Substitutions in a nanobody modeled against a Deinococcus antitoxin-domain protein

The target is the antitoxin Xre/MbcA/ParS-like toxin-binding domain-containing protein of Deinococcus sp. Leaf326.

Target sequence: MMTTIPGSKPIMLVNGVPIYPQEERTTPVTEAEVEQLALTLTGSAQSAHAWMDRPNVTLRGQTPREAVRAGQGQRAVGILQAF

Starting nanobody, numbered sequentially along the chain: DVQLVESGGGLVQAGGSLRVSCAASGRTDSIIAMGWFRQAPGKEREFVAAIALRTDKTYYADSVKGRFTISRDSAKNTVYLQMNSLKPEDTAVYYCAAITELSDYGATSESTYNYWGQGTQVTVSS

This is the structural model for those sequences.
């Protein structure tokens, strides 16, 4: 099953798994993918998990986990792309 | 905690090149990104460039794109800023800074950086 458009470039590799921009995906980004991005950036599972559950101004006060559950996971990815 | 030490600043003629370095020590495993900011006399400190240490993703202020290159040496926890085609307007104190926690803002926002060096002077003569 293809989750991206052929020729797409990933934002980054997370544990060997590519993460793609929303416009190049066929499926919504998952909580696991977002948390794994945070882990890759921080090098700490504890920090990544804490960030997923921290209210975020860019997410209008939602946590990243809440944003993903509401179908807005790419907004959380966008925050991580800024690091 | 994290300590940052800049080096390599100096006097250079317009059109010239200079490389500044920043060595990180202490709890360097906590560093997410390192960056450079600069402050000219009478002006606010401004973002120059940054690099995310685990992905090598780089960020540049528009005013330096194409002229400055940020890079790193992972073996030494050292970040470099190669400055080419220097202009008198680039004259400033250059500060190294580090991010150790994710924030609501990204690597181009000064408030994201929680550790700072003492700065190194770069002077570009006309």
């Amino acid at each position: 099953m293809m989750t991206t458009i052929p020729g797409s470039k990933p934002i980054m590799l997370v544990n060997g798994v590519p993460i793609y921009p929303q416009e190049e995906r066929t499926t919504p980004v998952t909580e696991a993918e977002v948390e794994q991005l945070a882990l890759t950036l921080t090098g700490s599972a504890q920090s990544a998990h804490a960030w997923m559950d921290r209210p975020n101004v860019t997410l209008r006060g939602q946590t990243p986990r809440e944003a993903v559950r509401a179908g807005q996971g790419q907004r959380a990815v966008g925050i991580l792309q800024a690091f | 905690d994290v300590q940052l030490v800049e080096s390599g600043g100096g006097l250079v003629q317009a059109g010239g090149s200079l490389r500044v370095s920043c060595a990180a020590s202490g709890r360097t495993d906590s560093i997410i990104a390192m960056g450079w900011f600069r402050q000219a006399p009478g002006k606010e400190r401004e973002f120059v460039a940054a690099i995310a240490l685990r992905t090598d993703k780089t960020y540049y202020a528009d005013s330096v794109k194409g002229r400055f290159t940020i890079s790193r040496d992972s073996a030494k926890n050292t970040v470099y800023l190669q400055m080419n085609s220097l202009k008198p307007e680039d004259t400033a104190v250059y500060y190294c800074a580090a991010i150790t926690e994710l924030s609501d803002y990204g690597a181009t926002s000064e408030s994201t950086y929680n550790y700072w060096g003492q700065g190194t002077q770069v002077t570009v003569s006309s």

All structures and binding outcomes here are predictions drawn from computed complexes, not measurements.

The first step makes I32E and A52L in the starting design, our initial template. The model suggests that the pair leaves affinity for the target far lower than before. In the template, Ile32 of CDR1 rests against the target's Leu41 and Thr42, while Ala52 of CDR2 only grazes the target's Phe83. The variant cannot be placed reliably, so its contacts are unknown. A charged glutamate is plausibly a poor neighbor for leucine, though either substitution could be responsible.

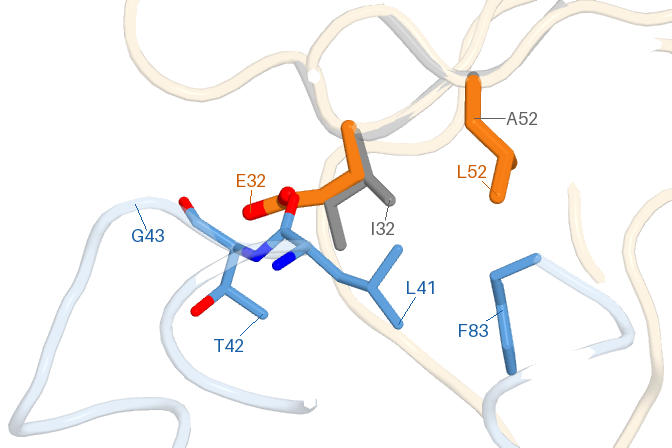
I32E and A52L laid onto the template's pose near the target's Leu41, Thr42, Gly43 and Phe83, with old side chains gray, new ones orange and target residues blue. Dashes in these pictures mark polar contacts in a single prediction; the text goes by what most predictions agree on, which may be fewer bonds.

Consider Y59F with L102K. Relative to the template, predicted affinity is greatly lowered. The binder's Tyr59, in CDR2, hydrogen-bonds to the target backbone at Gln81 and Phe83, using a hydroxyl that phenylalanine lacks. Leu102 of CDR3 nestles among the target's Ala38, Thr42, Trp51, Leu80 and Phe83, largely nonpolar surroundings that offer little to a lysine's charge. No dependable complex emerges, and both changes may contribute.

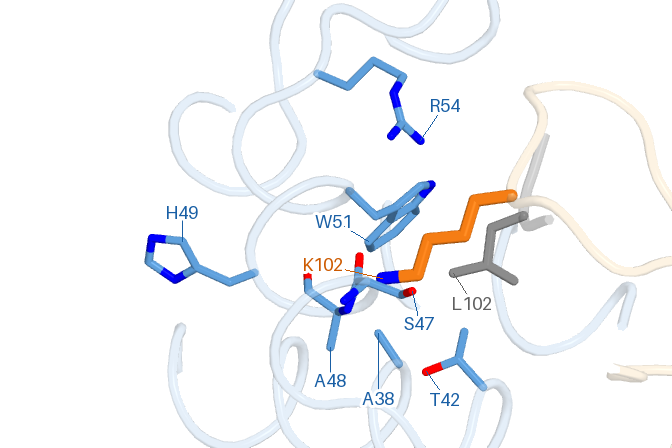
L102K laid onto the template's pose, with target residues including Ala38, Thr42 and Trp51.

The pairing of S103I and D104T is worth a look, because it is predicted to impair binding. Both positions lie in CDR3. The binder's Ser103 brushes the target's Trp51, Asn56, Ile79 and Phe83. Its neighbor Asp104 hydrogen-bonds to the target's Asn56 and Val57 backbone, and through its own backbone to the target's Thr58. Two adjacent beta-branched residues may distort this loop, but the variant's position is too uncertain to tell.

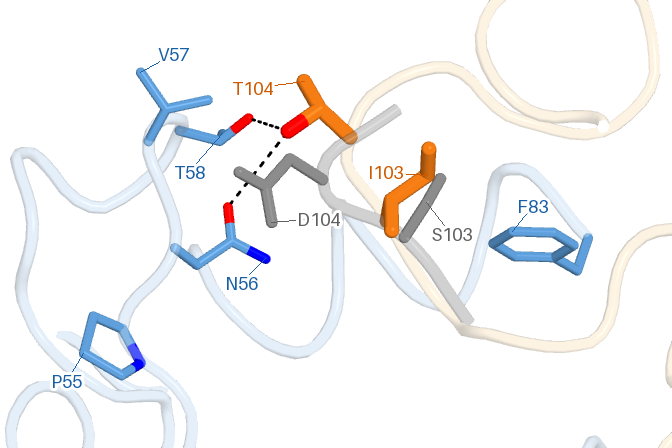
S103I and D104T beside target residues Pro55 to Thr58 and Phe83.

Where R54G and Y59E are made together, the binder's computed affinity slips. Arg54 of CDR2 lies along the target's Thr42 and Gly43 and hydrogen-bonds to the backbone of the target's Leu41 and Thr42. Glycine has no side chain to do either job. Glutamate at binder position 59, meanwhile, gives up the ring that leans on the target's Ala82 and Phe83. The model finds no convincing arrangement for this variant, and the two losses cannot be separated.

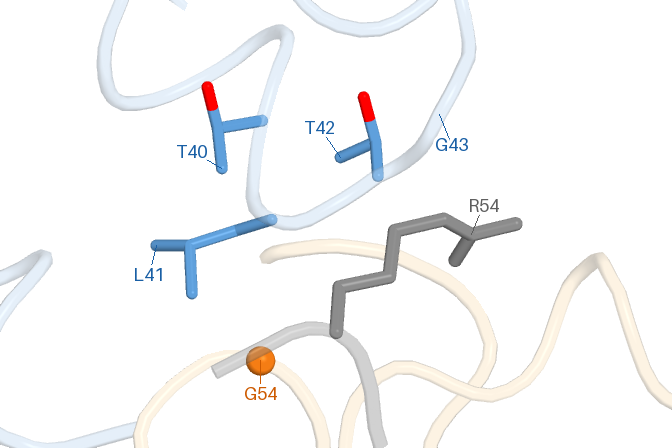
R54G beside the target's Thr40, Leu41, Thr42 and Gly43.

The variant combining R54G with E101Q is likely to bind the target less avidly than the template. Again no clear binding mode appears. Glu101 of CDR3 has only marginal contact with the target's Phe83, so the missing arginine, shared with the previous step, is the likelier cause. That remains an inference, since R54G is not tested alone.

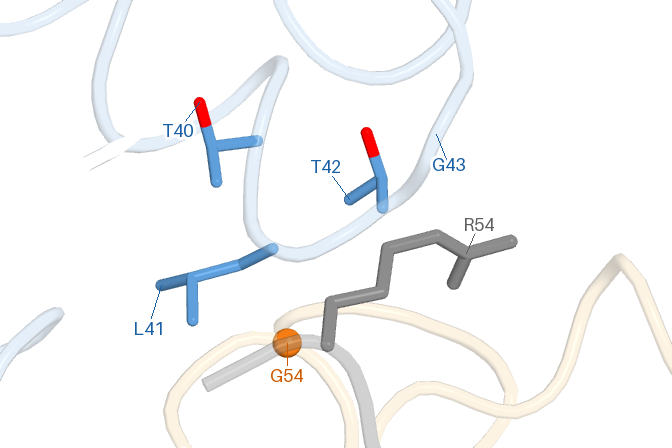
R54G, from the variant that also carries E101Q, near target residues Thr40 to Gly43.

The model suggests that T55Q with G106F leaves affinity lower than before. Thr55 of CDR2 skims the target's Met12, Thr40 and Leu41, and Gly106 of CDR3 skims the target's Ala82 and Phe83. Such light contacts do not explain the decline, and the variant's placement is unresolved. Larger side chains may not fit, or the loop may need glycine's flexibility.

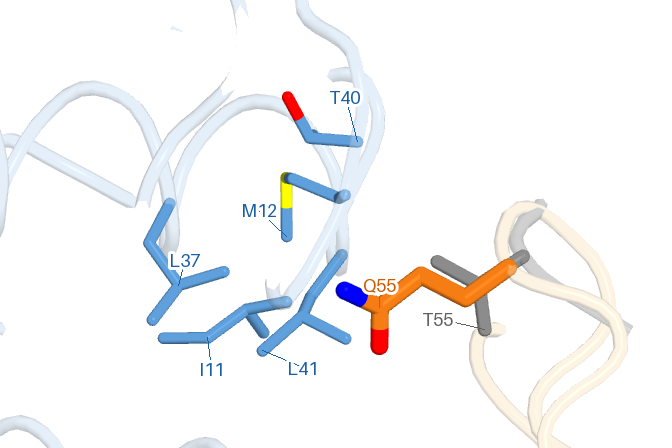
T55Q with the target's Ile11, Met12, Leu37, Thr40 and Leu41.

Consider T55Y and D104L. Relative to the template, modeled affinity is sharply lowered. Tyrosine puts a large ring at the binder's peripheral position 55, while leucine cannot make the side-chain hydrogen bonds that the binder's Asp104 offers the target's Asn56 and Val57. Without a trustworthy structure, the fall cannot be assigned to either.

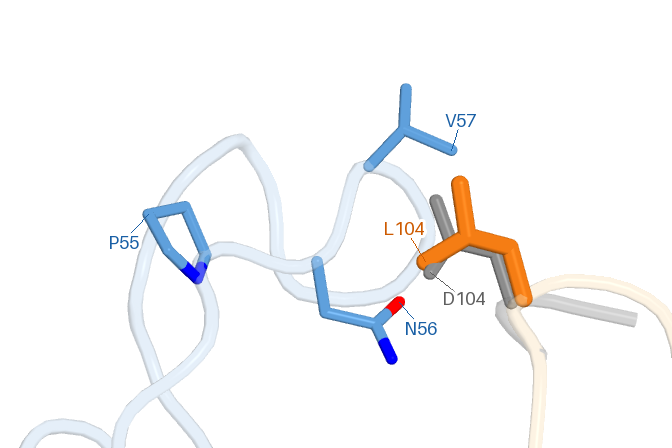
D104L beside the target's Pro55, Asn56 and Val57.

A107G is worth a look, because it doesn't appreciably move predicted binding. Ala107 of CDR3 forms a backbone-to-backbone hydrogen bond with the target's Ala82 and touches the target's Phe83. Glycine keeps the bond and loses the packing, while the binder's Ser103 gains a backbone hydrogen bond to the target's Trp51. Either the methyl group matters little or the new bond offsets its loss. The starting design remains the template.

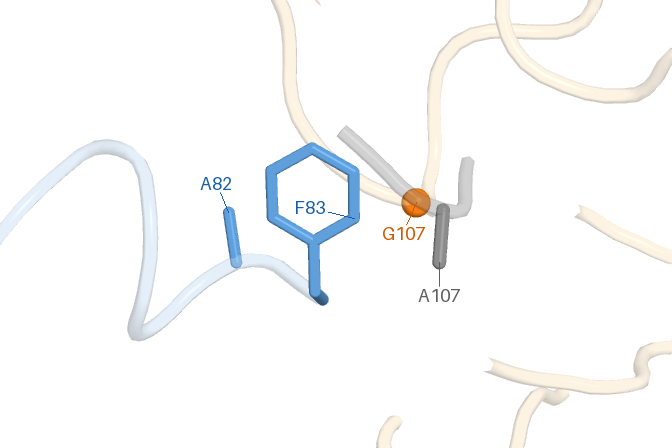
A107G next to the target's Ala82 and Phe83.

Where I99L and G106D are made, expected affinity drops. Ile99 of CDR3 presses against the target's Phe83, and leucine, although equally large, branches at a different atom. Aspartate at binder position 106 adds charge near that same ring and again replaces the flexible glycine. Either could disturb the fit, but the model gives no firm complex to inspect.

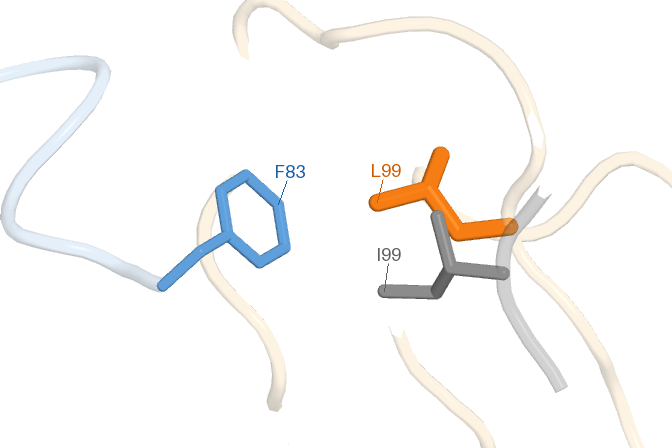
I99L beside the target's Phe83.

The variant with D104K and Y105F is likely to bind less avidly than the template. Lysine replaces the binder's short, hydrogen-bonding aspartate with a long, oppositely charged side chain beside the target's Asn56 and Val57. The binder's Tyr105, which loses its hydroxyl, has only glancing contact with the target's Val57 and Phe83. Position 104 is the more natural suspect, although the variant's contacts cannot be read.

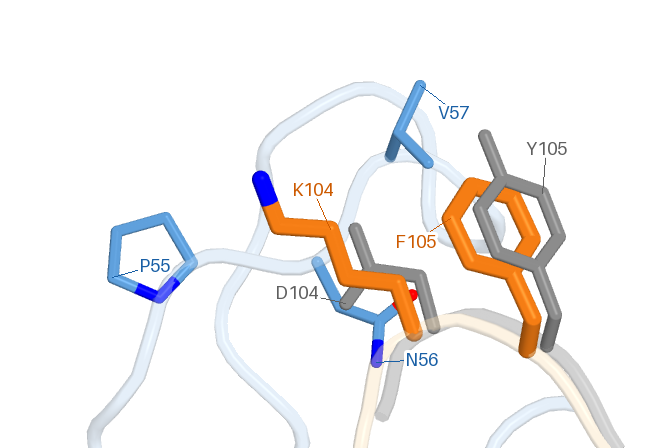
D104K and Y105F near the target's Pro55, Asn56 and Val57.

The model suggests that D29Y with L102Y leaves affinity much lower than before. Asp29 of CDR1 hardly reaches the target's Thr42, whereas the binder's Leu102 is closely surrounded by target side chains, including Trp51, Leu80 and Phe83. The variant settles into no credible position. Taken with the lysine variant, this hints that the pocket accepts neither charge nor a bulky polar ring, though both tests include a second substitution.

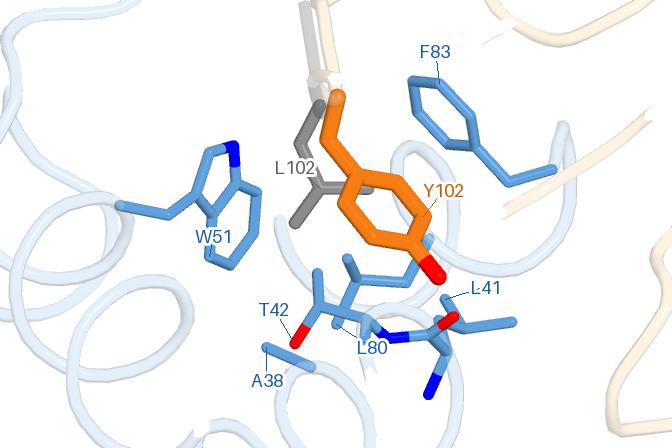
L102Y laid onto the template's pose among the target's Ala38, Leu41, Thr42, Trp51, Leu80 and Phe83.

Consider S103G. Relative to the template, predicted affinity is raised. Where the binder's serine makes only faint contacts, glycine forms backbone hydrogen bonds to the target's Trp51 and Asn56. Removing the side chain probably lets CDR3 adopt a better-fitting shape, which would also agree with the poorer result of the isoleucine variant. This substitution stands alone, so the gain belongs to it, and the variant becomes the template.

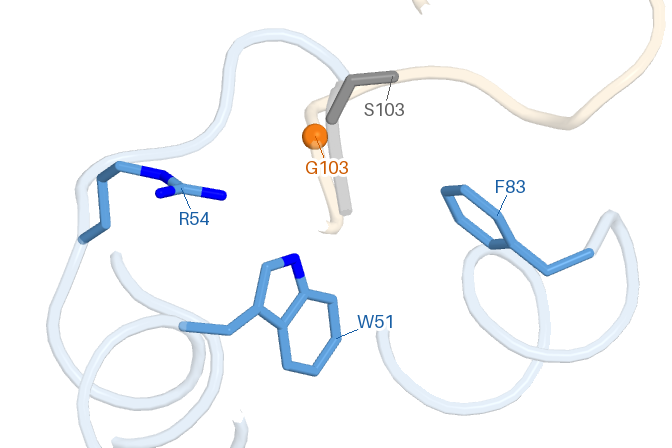
S103G with the target's Trp51, Arg54 and Phe83.

The combination of L53A and D104P is worth a look, because it improves computed binding. Binder position 53, in CDR2, has no lasting target contact as leucine or alanine. The binder's Pro104 still packs against the target's Val57 and keeps the backbone hydrogen bond to the target's Thr58, but gives up the aspartate's side-chain bonds. Backbone bonds from the binder's Leu102 to the target's Arg54, and from the binder's Gly103 to the target's Trp51 and Asn56, also disappear.

The contacts therefore do not explain the gain. Proline may hold the loop in a favorable shape, as threonine, leucine and lysine would not, but those were tried beside other residues at position 103, and L53A may also contribute. Both substitutions join the template.

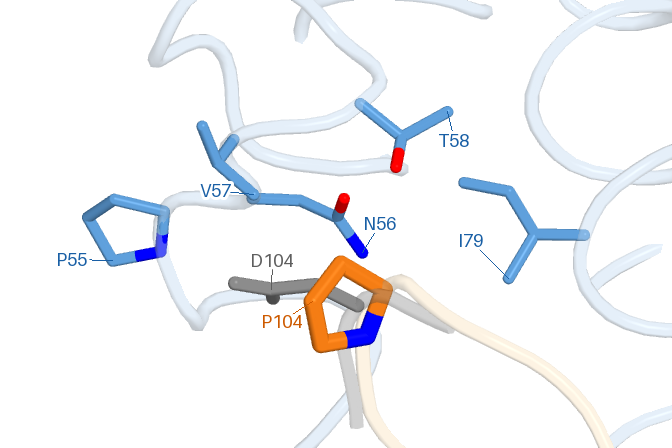
D104P with target residues Pro55 to Thr58 and Ile79.

Where R54E and T112S are made, modeled affinity falls steeply. The binder's Glu54 touches the target's Leu41 and Gly43 but loses arginine's hydrogen bonds to the target backbone, as expected when a carboxylate, which cannot donate to carbonyl oxygens, replaces a guanidinium group. In CDR3, Ser112 lacks threonine's methyl group and no longer holds contact with the target's Phe83. The binder's Ile32 also comes away from the target's Leu41. Both substitutions may share the cost, and the template stands.

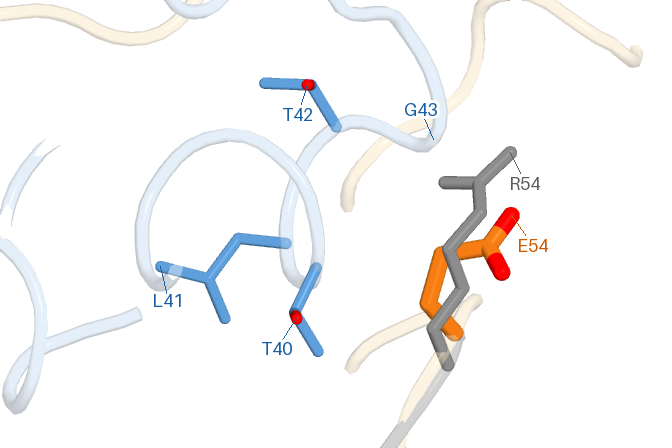
R54E beside the target's Thr40, Leu41, Thr42 and Gly43.

The variant carrying A52I and T58I is likely to bind the target more avidly than the template. The binder's Ile52 packs against the target's Phe83, which alanine only approached, although the binder's Tyr59 stops packing against the target's Ala82. Binder position 58 makes no consistent target contact before or after. Added nonpolar contact with the ring is the simplest explanation, though A52I is not isolated. It also suggests that the first step's decline arose from I32E or from leucine's different shape, rather than from size alone at position 52. Both isoleucines are carried forward.

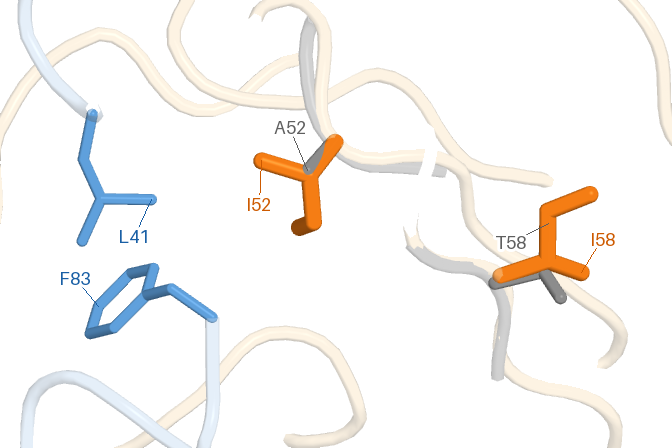
A52I and T58I with the target's Leu41 and Phe83.

The model suggests that D29Q with I32L leaves affinity far lower than before. The binder's Gln29 loses aspartate's slight contact with the target's Thr42, and its Leu32 keeps that threonine but no longer reaches the target's Leu41. The binder's Arg54 loses its hydrogen bond to that leucine's backbone, and the binder's Leu102 loses its packing there too. New contact between the binder's Tyr105 and the target's Val57 evidently does not compensate. Isoleucine's shape may support this whole cluster, although a role for position 29 cannot be excluded. Neither substitution is kept.

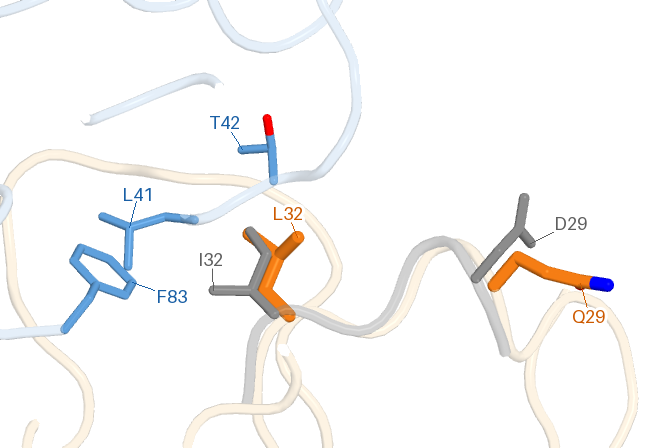
D29Q and I32L with the target's Leu41, Thr42 and Phe83.

The best design carries A52I, L53A, T58I, S103G and D104P. It is predicted to bind far better than the starting nanobody, and its interface is modeled with confidence.

Final sequence: DVQLVESGGGLVQAGGSLRVSCAASGRTDSIIAMGWFRQAPGKEREFVAAIIARTDKIYYADSVKGRFTISRDSAKNTVYLQMNSLKPEDTAVYYCAAITELGPYGATSESTYNYWGQGTQVTVSS

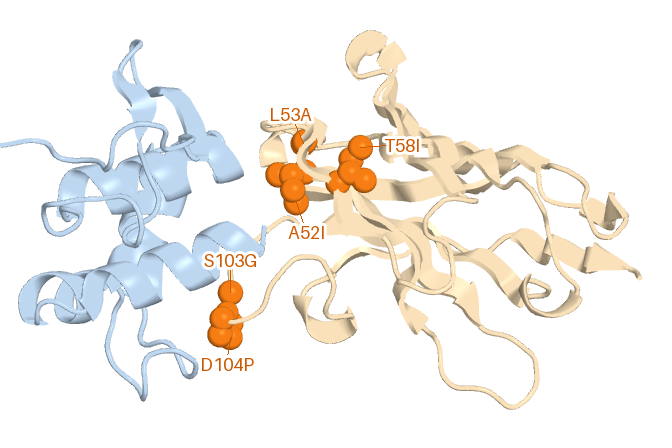
The whole final complex, with the target pale blue, the binder pale orange and side chains that differ from the start as orange spheres.

For this target, the predictions favor surrounding its terminal Phe83 with nonpolar surface, supplied by the binder's Ile52, Tyr59, Ile99, Leu102 and Thr112. They favor leucine at binder position 102, in the pocket lined by the target's Ala38, Leu41, Thr42, Trp51, Leu80 and Phe83, and isoleucine at binder position 32, against the target's Leu41 and Thr42.

The favored polar contacts go mainly to the target's backbone. The binder's Arg54 bonds to it at Leu41 and Thr42, while the binder's Lys57, Tyr59 and main chain at position 107 engage the target's Gln81 to Phe83. Within CDR3, the predictions favor glycine at 103, followed by proline against the target's Val57.

They disfavor charge or extra bulk at binder position 102, removal of the hydrogen-bond donors at 54 and 59, and replacement of Gly106 or Ile32, even by leucine in the latter case. These cautions come from paired substitutions and are less certain than the predicted gain from S103G.